Client: My target is an acetyltransferase from Pseudomonadota, and the site lies mostly on its strands, with a few adjoining loops. The binder is a 94-residue helical minibinder.

Target sequence: MTDPVITYTETGGKGRYLARVDGIDAEAELTLSKMSDRAIIVDHTGVPDALRGQGIGAALARRVIEDARAAGQRIVPLCPFFKAYAHRHREELADVIQW

Starting binder: GVSKKDIEEAVERAAELLKDELKNRLAQKFYDEVKDLAREAKSADSFLRKMGKTAREHKRKYGAYYEAQGLPHLKNFPLKFYYTVKHFIEEAAQ

Computed backbone of the complex, before any changes:
């Protein structure tokens, strides 16, 4: 299976992760807002039908969690997909998720 | 403790952070309602409880309208605003 290529851009205190899979003309996204240097809110995750069933949403979730840990940030899980992901993994994410 | 001034400042900080969203009239209406709640607040806990309830009611009432207007990114705005204000109030309590 081809691993997704994930990129991140930040503008004006808002962040956007994009995920693509080679050979598929579609992009998945995860967006956030930085409440402060220590806290972000994940407010949207969108995976187009063309990318479904390849674990792209989970890959986006893992990347934002990894980056938040590295930056010493807590995450408020607002978007439904990310909230469900965080809930399923709550034991291992207790250090980074702000409920 | 957290004073009424702290609550009002948290609301204004959140509004500045989310100023692009507040260009929308329904988002502005929610913000106006939150300002009224802050002005009448007797405690941070009471304020946050009322604000949270108002945010959920607003999302429930207007969520489909945002989607129909081509603005699905705003359907979670009331909860986003609530959590942002809560974050700033919690900072003030430290």
């Amino acid at each position: 299976m081809t691993d997704p290529v994930i990129t991140y851009t930040e503008t004006g205190g808002k962040g956007r992760y994009l995920a693509r899979v080679d050979g598929i003309d579609a992009e998945a996204e995860l967006t956030l807002s930085k409440m402060s240097d220590r806290a972000i809110i994940v407010d949207h995750t969108g995976v187009p039908d063309a990318l479904r069933g390849q674990g792209i949403g989970a890959a986006l979730a893992r990347r934002v969690i990894e980056d938040a840990r590295a930056a010493g940030q807590r995450i408020v899980p607002l978007c439904p997909f990310f909230k469900a992901y965080a809930h399923r993994h709550r034991e291992e994410l207790a250090d980074v998720i702000q409920w | 403790g957290v004073s009424k001034k702290d609550i009002e400042e948290a609301v204004e900080r959140a509004a500045e952070l989310l100023k692009d969203e507040l260009k929308n009239r329904l988002a502005q209406k929610f913000y106006d309602e939150v300002k009224d709640l802050a002005r009448e607040a007797k405690s941070a806990d009471s304020f946050l409880r009322k604000m949270g309830k108002t945010a959920r009611e607003h999302k429930r009432k207007y969520g489909a309208y945002y989607e129909a207007q081509g603005l699905p990114h705003l359907k979670n705005f009331p909860l986003k605003f609530y959590y942002t204000v809560k974050h700033f109030i919690e900072e003030a309590a430290q």

How do they meet?

Consultant: Binder helix 4 supplies most of the interface, lying against target M35, A39, V76 and L78, while E21 on helix 1 pairs with target K14. All structures here, and every verdict on whether a mutation helps binding, are computed rather than measured. Each variant is compared with the parent sequence, the best design up to that point.

Client: What does K80A do, in helix 4?

Consultant: It gives a large predicted loss. Binder K80 forms a salt bridge with target D43, hydrogen-bonds to S33 and touches L78, despite the like charge of target K14 nearby. Alanine has neither the reach nor the charge, which may be why no reliable binding arrangement emerges.

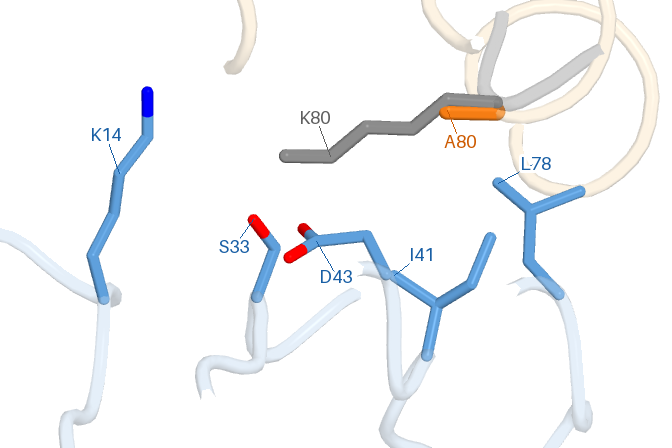
K80A overlaid on the parent's pose near target K14, S33, D43 and L78, with the old side chain gray, the new one orange and target residues blue. In every panel, a dashed line is a polar contact in that particular model; the description keeps to bonds found in a majority of the models.

Client: And H87V, along the same helix?

Consultant: It scores level with the parent, so histidine stays. Both side chains rest against target M35 and A39, and valine gives up a hydrogen bond to target S36 at no apparent net cost.

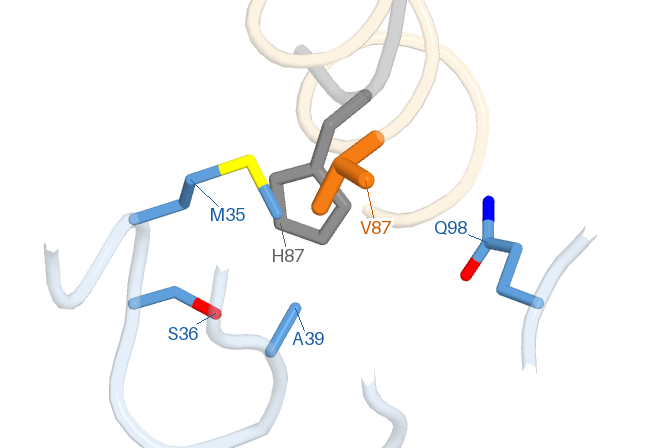
H87V beside target M35, S36 and A39.

Client: What about L18Y, in helix 1?

Consultant: That is a predicted gain, and it joins the parent sequence. Leucine has no lasting contact, whereas tyrosine lies against target K14 and S33. The longer aromatic side chain probably spans a gap, outweighing the hydrogen bond that binder K80 loses with S33.

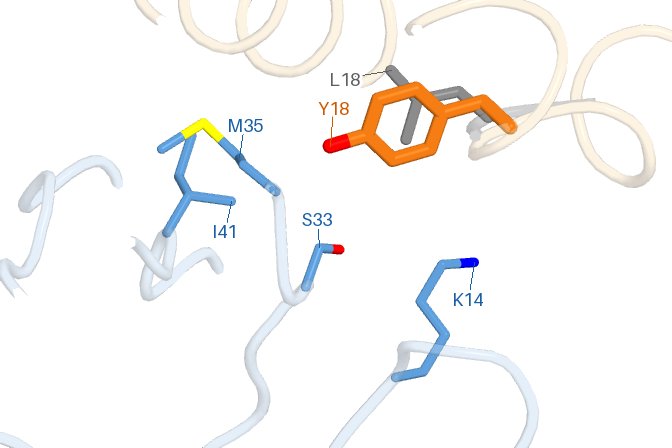
L18Y beside target K14 and S33.

Client: How does H87V fare with Y18 in the binder?

Consultant: Again the prediction is essentially unchanged, and the mutation is left out. Valine keeps hold of target M35, but lacks histidine's contacts with A39 and S36.

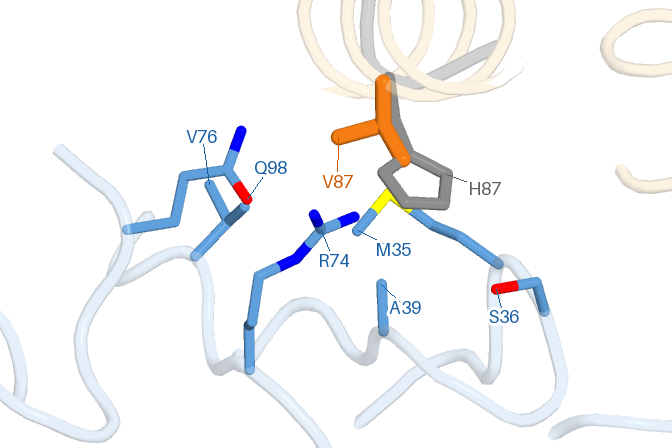
H87V among target M35, S36, A39 and V76.

Client: And H87G?

Consultant: This variant scores far below the parent, with no dependable placement on the target. Glycine removes the side chain that covers target M35 and A39, and can loosen a helix. Since valine also forgoes the bond to target S36, lost packing or helix stability is the likelier cause.

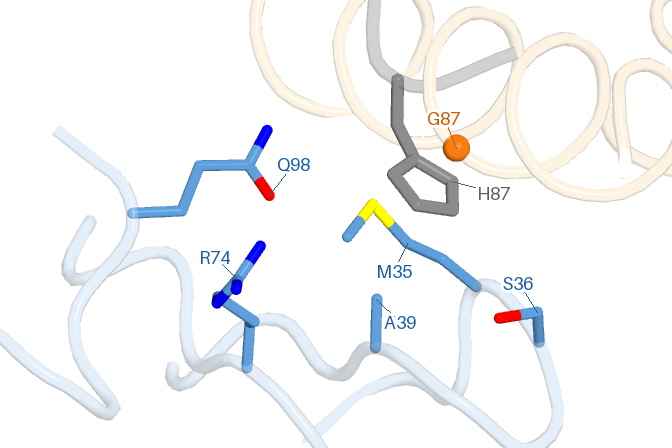
H87G near target M35, S36 and A39.

Client: What happens with R56E, in helix 3?

Consultant: It scores about the same and is not kept. Neither side chain engages the target consistently, which fits the indifference to charge.

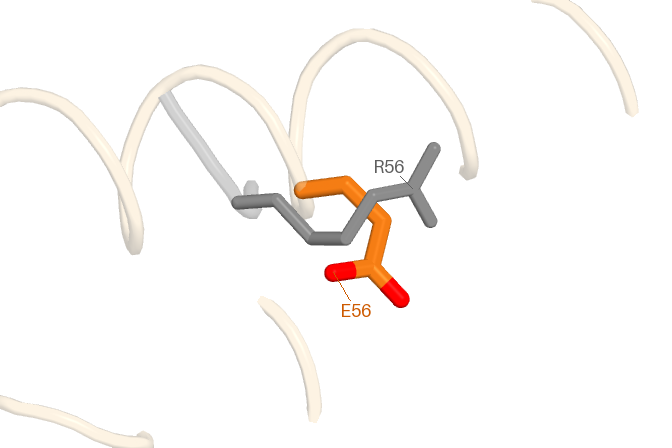
R56E, with no target residue close enough to draw.

Client: And R25E, in helix 2?

Consultant: There is no real predicted change, so arginine remains. This position also makes no stable contact with either charge.

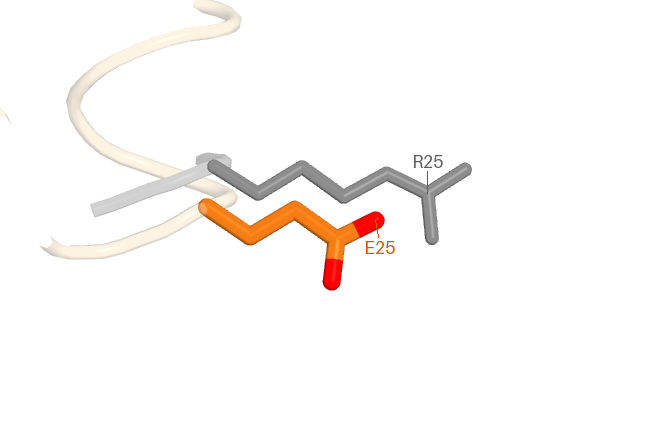
R25E, with no target residue in drawing range.

Client: Back in helix 4, what does F88R do?

Consultant: It brings a large predicted gain and is carried forward with L18Y. Phenylalanine leans on target M35, while arginine hydrogen-bonds to that residue's backbone. A long, flexible donor plausibly suits an available backbone carbonyl on this strand. Binder L17 also settles against target G13, which may contribute.

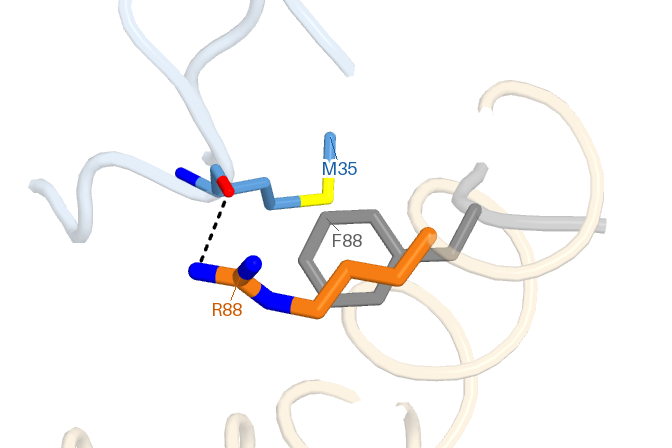
F88R beside target M35.

Client: How about L17G, in helix 1?

Consultant: The predicted loss is large. Leucine's contact with target G13 gives way to a hydrogen bond from the glycine backbone to target K14. Meanwhile binder Y18 loses target S33, and binder R88 loses its bond to M35, suggesting that leucine helps seat both helices.

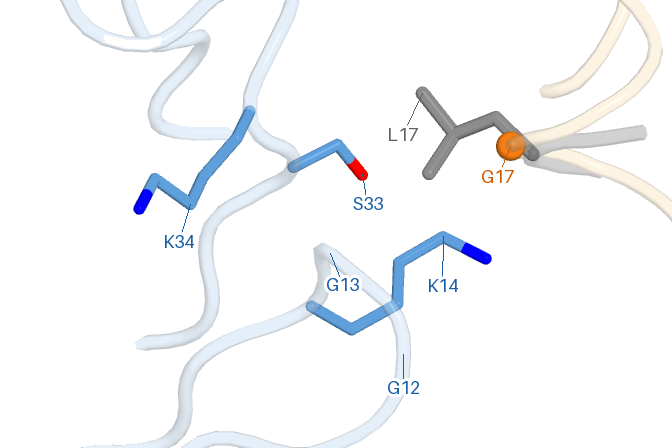
L17G near target G12, G13, K14 and S33.

Client: What comes of N76W, in helix 4?

Consultant: It ties with the parent and is not adopted. Tryptophan keeps asparagine's contact with target L78 and adds target P80, while binder E91 gains a hydrogen bond to target S36. More contacts do not necessarily improve predicted binding.

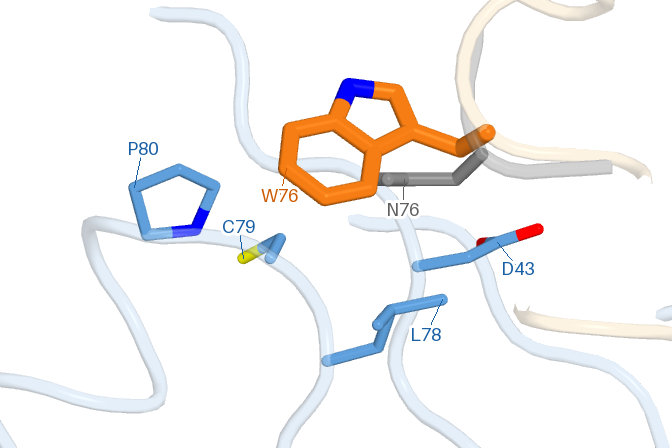
N76W beside target L78 and P80.

Client: What about H87V now that the binder has both Y18 and R88?

Consultant: Here it scores far above the parent and is kept. Valine retains packing against target M35 and A39 but gives up S36. Binder E91 now hydrogen-bonds to S36 and rests against target R38, while binder K80 leaves target L78.

The smaller, nonpolar residue may suit the hydrophobic patch while letting E91 take over the polar role, although that same hydrogen bond brings no gain with N76W. Only F88R separates this background from the previous H87V variant's, so the benefit appears to depend on R88.

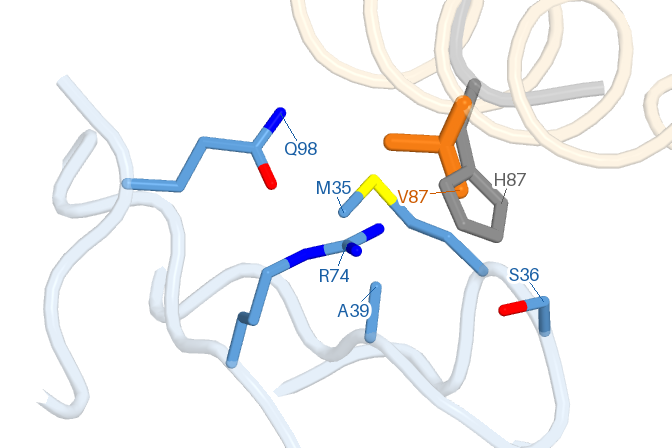
H87V near target M35, S36, A39 and R74.

Client: What does E91W do, toward the end of helix 4?

Consultant: It causes a large predicted loss. Glutamate hydrogen-bonds to target S36, touches R38 and forms a salt bridge with R74. Tryptophan keeps only the R38 contact, and binder V87 slips off target A39. Bulk seems a poor substitute for negative charge beside two arginines.

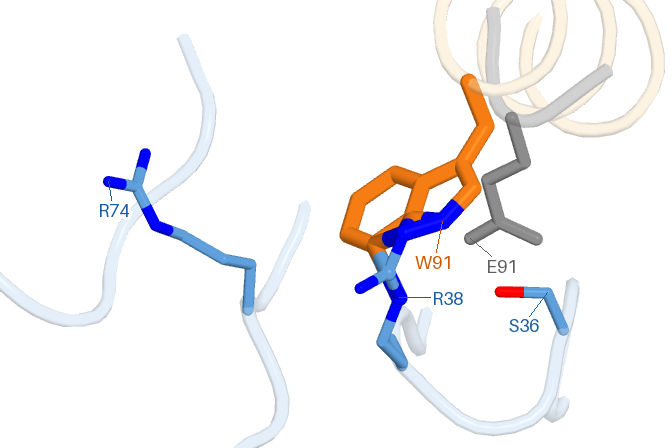
E91W beside target S36, R38 and R74.

Client: And E91P?

Consultant: That also scores far below the parent. Proline maintains none of glutamate's three contacts and, lacking a backbone amide hydrogen, may disrupt the helix too.

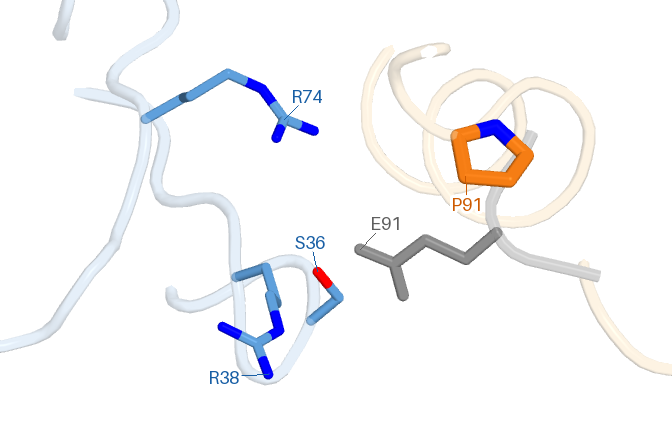
E91P near target S36, R38 and R74.

Client: How does Y18V turn out, in helix 1?

Consultant: A large loss is predicted. Valine loses tyrosine's contacts with target K14 and S33, and binder L17 leaves target G13. Binder K80 regains its bond to S33, but stops packing against target D43 and approaches the like-charged K14. Neither valine nor leucine holds a contact here, so the ring's reach probably matters.

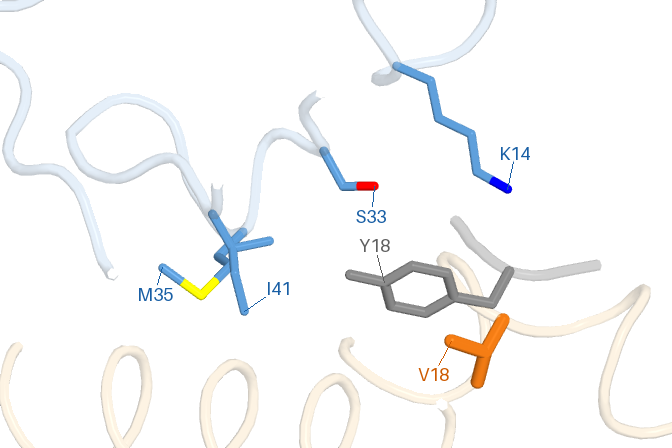
Y18V beside target K14 and S33.

Client: What about L79K, in helix 4?

Consultant: The prediction holds steady, and leucine stays. Lysine still touches target L78, presumably through its hydrocarbon stem, though its charge sits near target K83. Binder K80 picks up target I41 as binder N76 loses L78, and these shifts may offset one another.

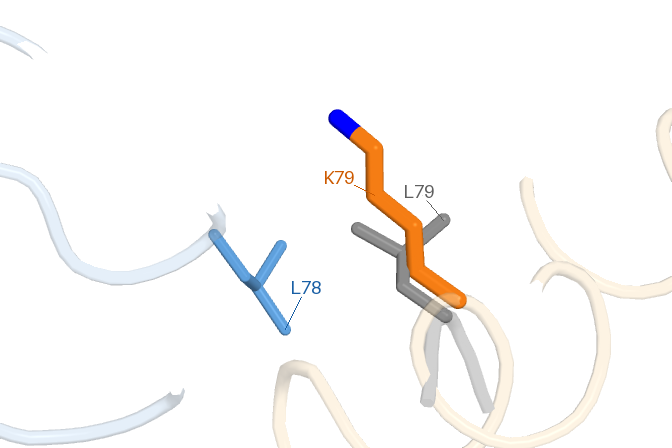
L79K beside target L78.

Client: And E21Y, in helix 1?

Consultant: It scores below the parent. The salt bridge to target K14 disappears, and tyrosine only grazes target D43. Binder L17 gains a backbone hydrogen bond to K14 and binder K80 returns to target L78, but these apparently cannot replace the charge pair.

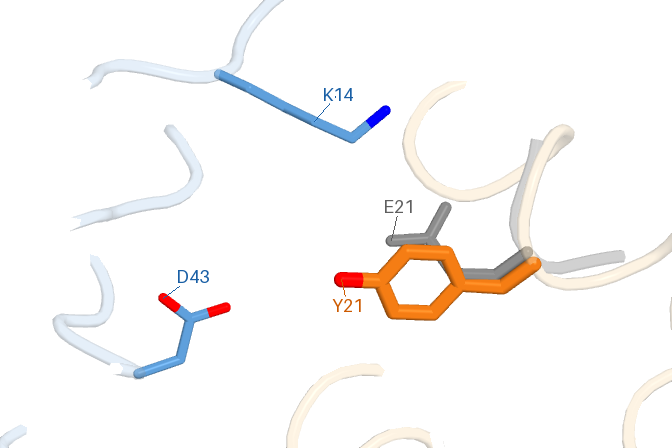
E21Y near target K14 and D43.

Client: What does T84L do, in helix 4?

Consultant: The result is a large predicted loss. Threonine sits against target M35, whereas the leucine variant has no trustworthy pose. Crowding by the longer side chain is plausible, but there are no reliable contacts to confirm it.

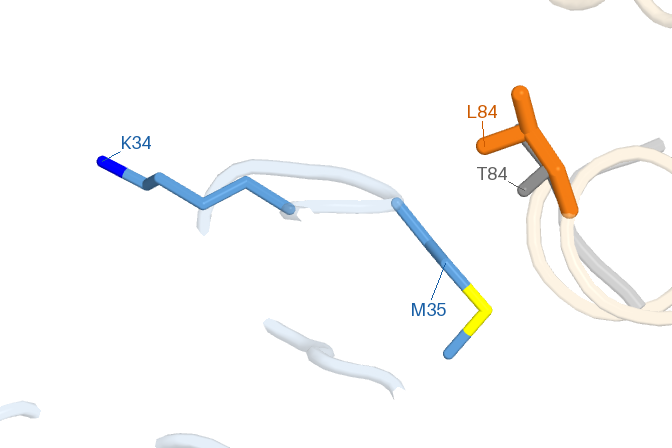
T84L beside target K34 and M35.

Client: How about L17D, in helix 1?

Consultant: It scores far below the parent. Aspartate loses target G13, binder Y18 comes off target K14 and S33, and binder E21 loses its salt bridge. New contacts from binder K80 to target I41 and L78 do not compensate. Together with L17G, this suggests that helix 1 needs a sizeable nonpolar side chain here.

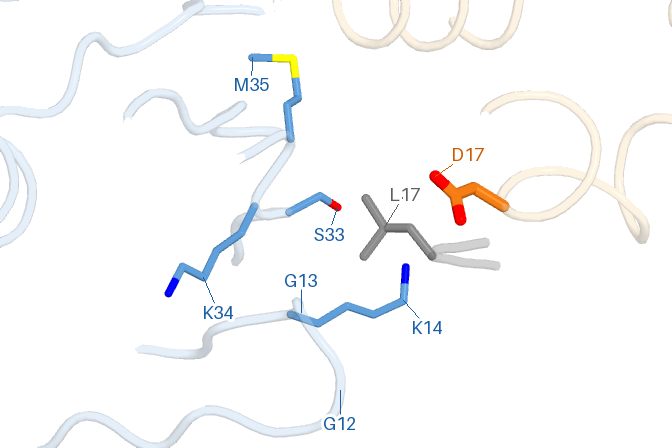
L17D near target G13, K14 and S33.

Client: And N76S, in helix 4?

Consultant: It scores on a par with the parent, which stays unchanged. Asparagine rests on target L78, while serine merely brushes L78 and D43. With tryptophan also neutral, size seems to matter little here.

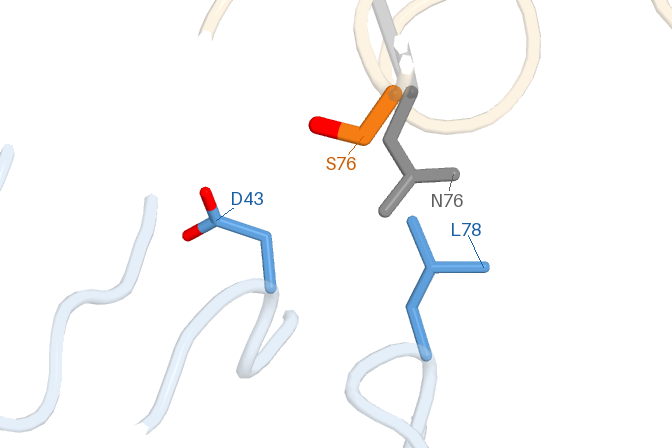
N76S beside target D43 and L78.

Client: Which design is best overall?

Consultant: L18Y+H87V+F88R, which scores far above the starting binder and has a confidently predicted interface.

Its sequence is: GVSKKDIEEAVERAAELYKDELKNRLAQKFYDEVKDLAREAKSADSFLRKMGKTAREHKRKYGAYYEAQGLPHLKNFPLKFYYTVKVRIEEAAQ

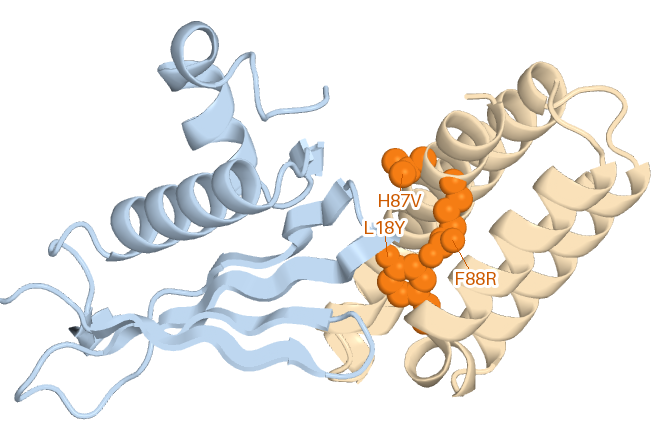
The whole final complex, with the target pale blue, the binder pale orange and the side chains of L18Y+H87V+F88R as orange spheres.

Client: So what does this target want from a binder?

Consultant: The predictions favor two helices working together. On binder helix 1, they favor nonpolar L17 against target G13, aromatic Y18 across target K14 and S33, and acidic E21 paired with K14.

On helix 4, they favor compact T84 and V87 against target M35, flanked by charged residues: K80 for target D43, R88 for the M35 backbone, and E91 for target S36, R38 and R74. V87 shows its advantage only with R88 present. Binder Y83 lies on target I41 and V76, and binder Q94 hydrogen-bonds to R38, but no variant tests either. Binder positions 25, 56, 76 and 79 tolerate the mutations tried without benefit.

In the binder, the predictions argue against glycine at 17 or 87, aspartate at 17, a short side chain at 18, leucine at 84, and giving up the charges at 21, 80 and 91.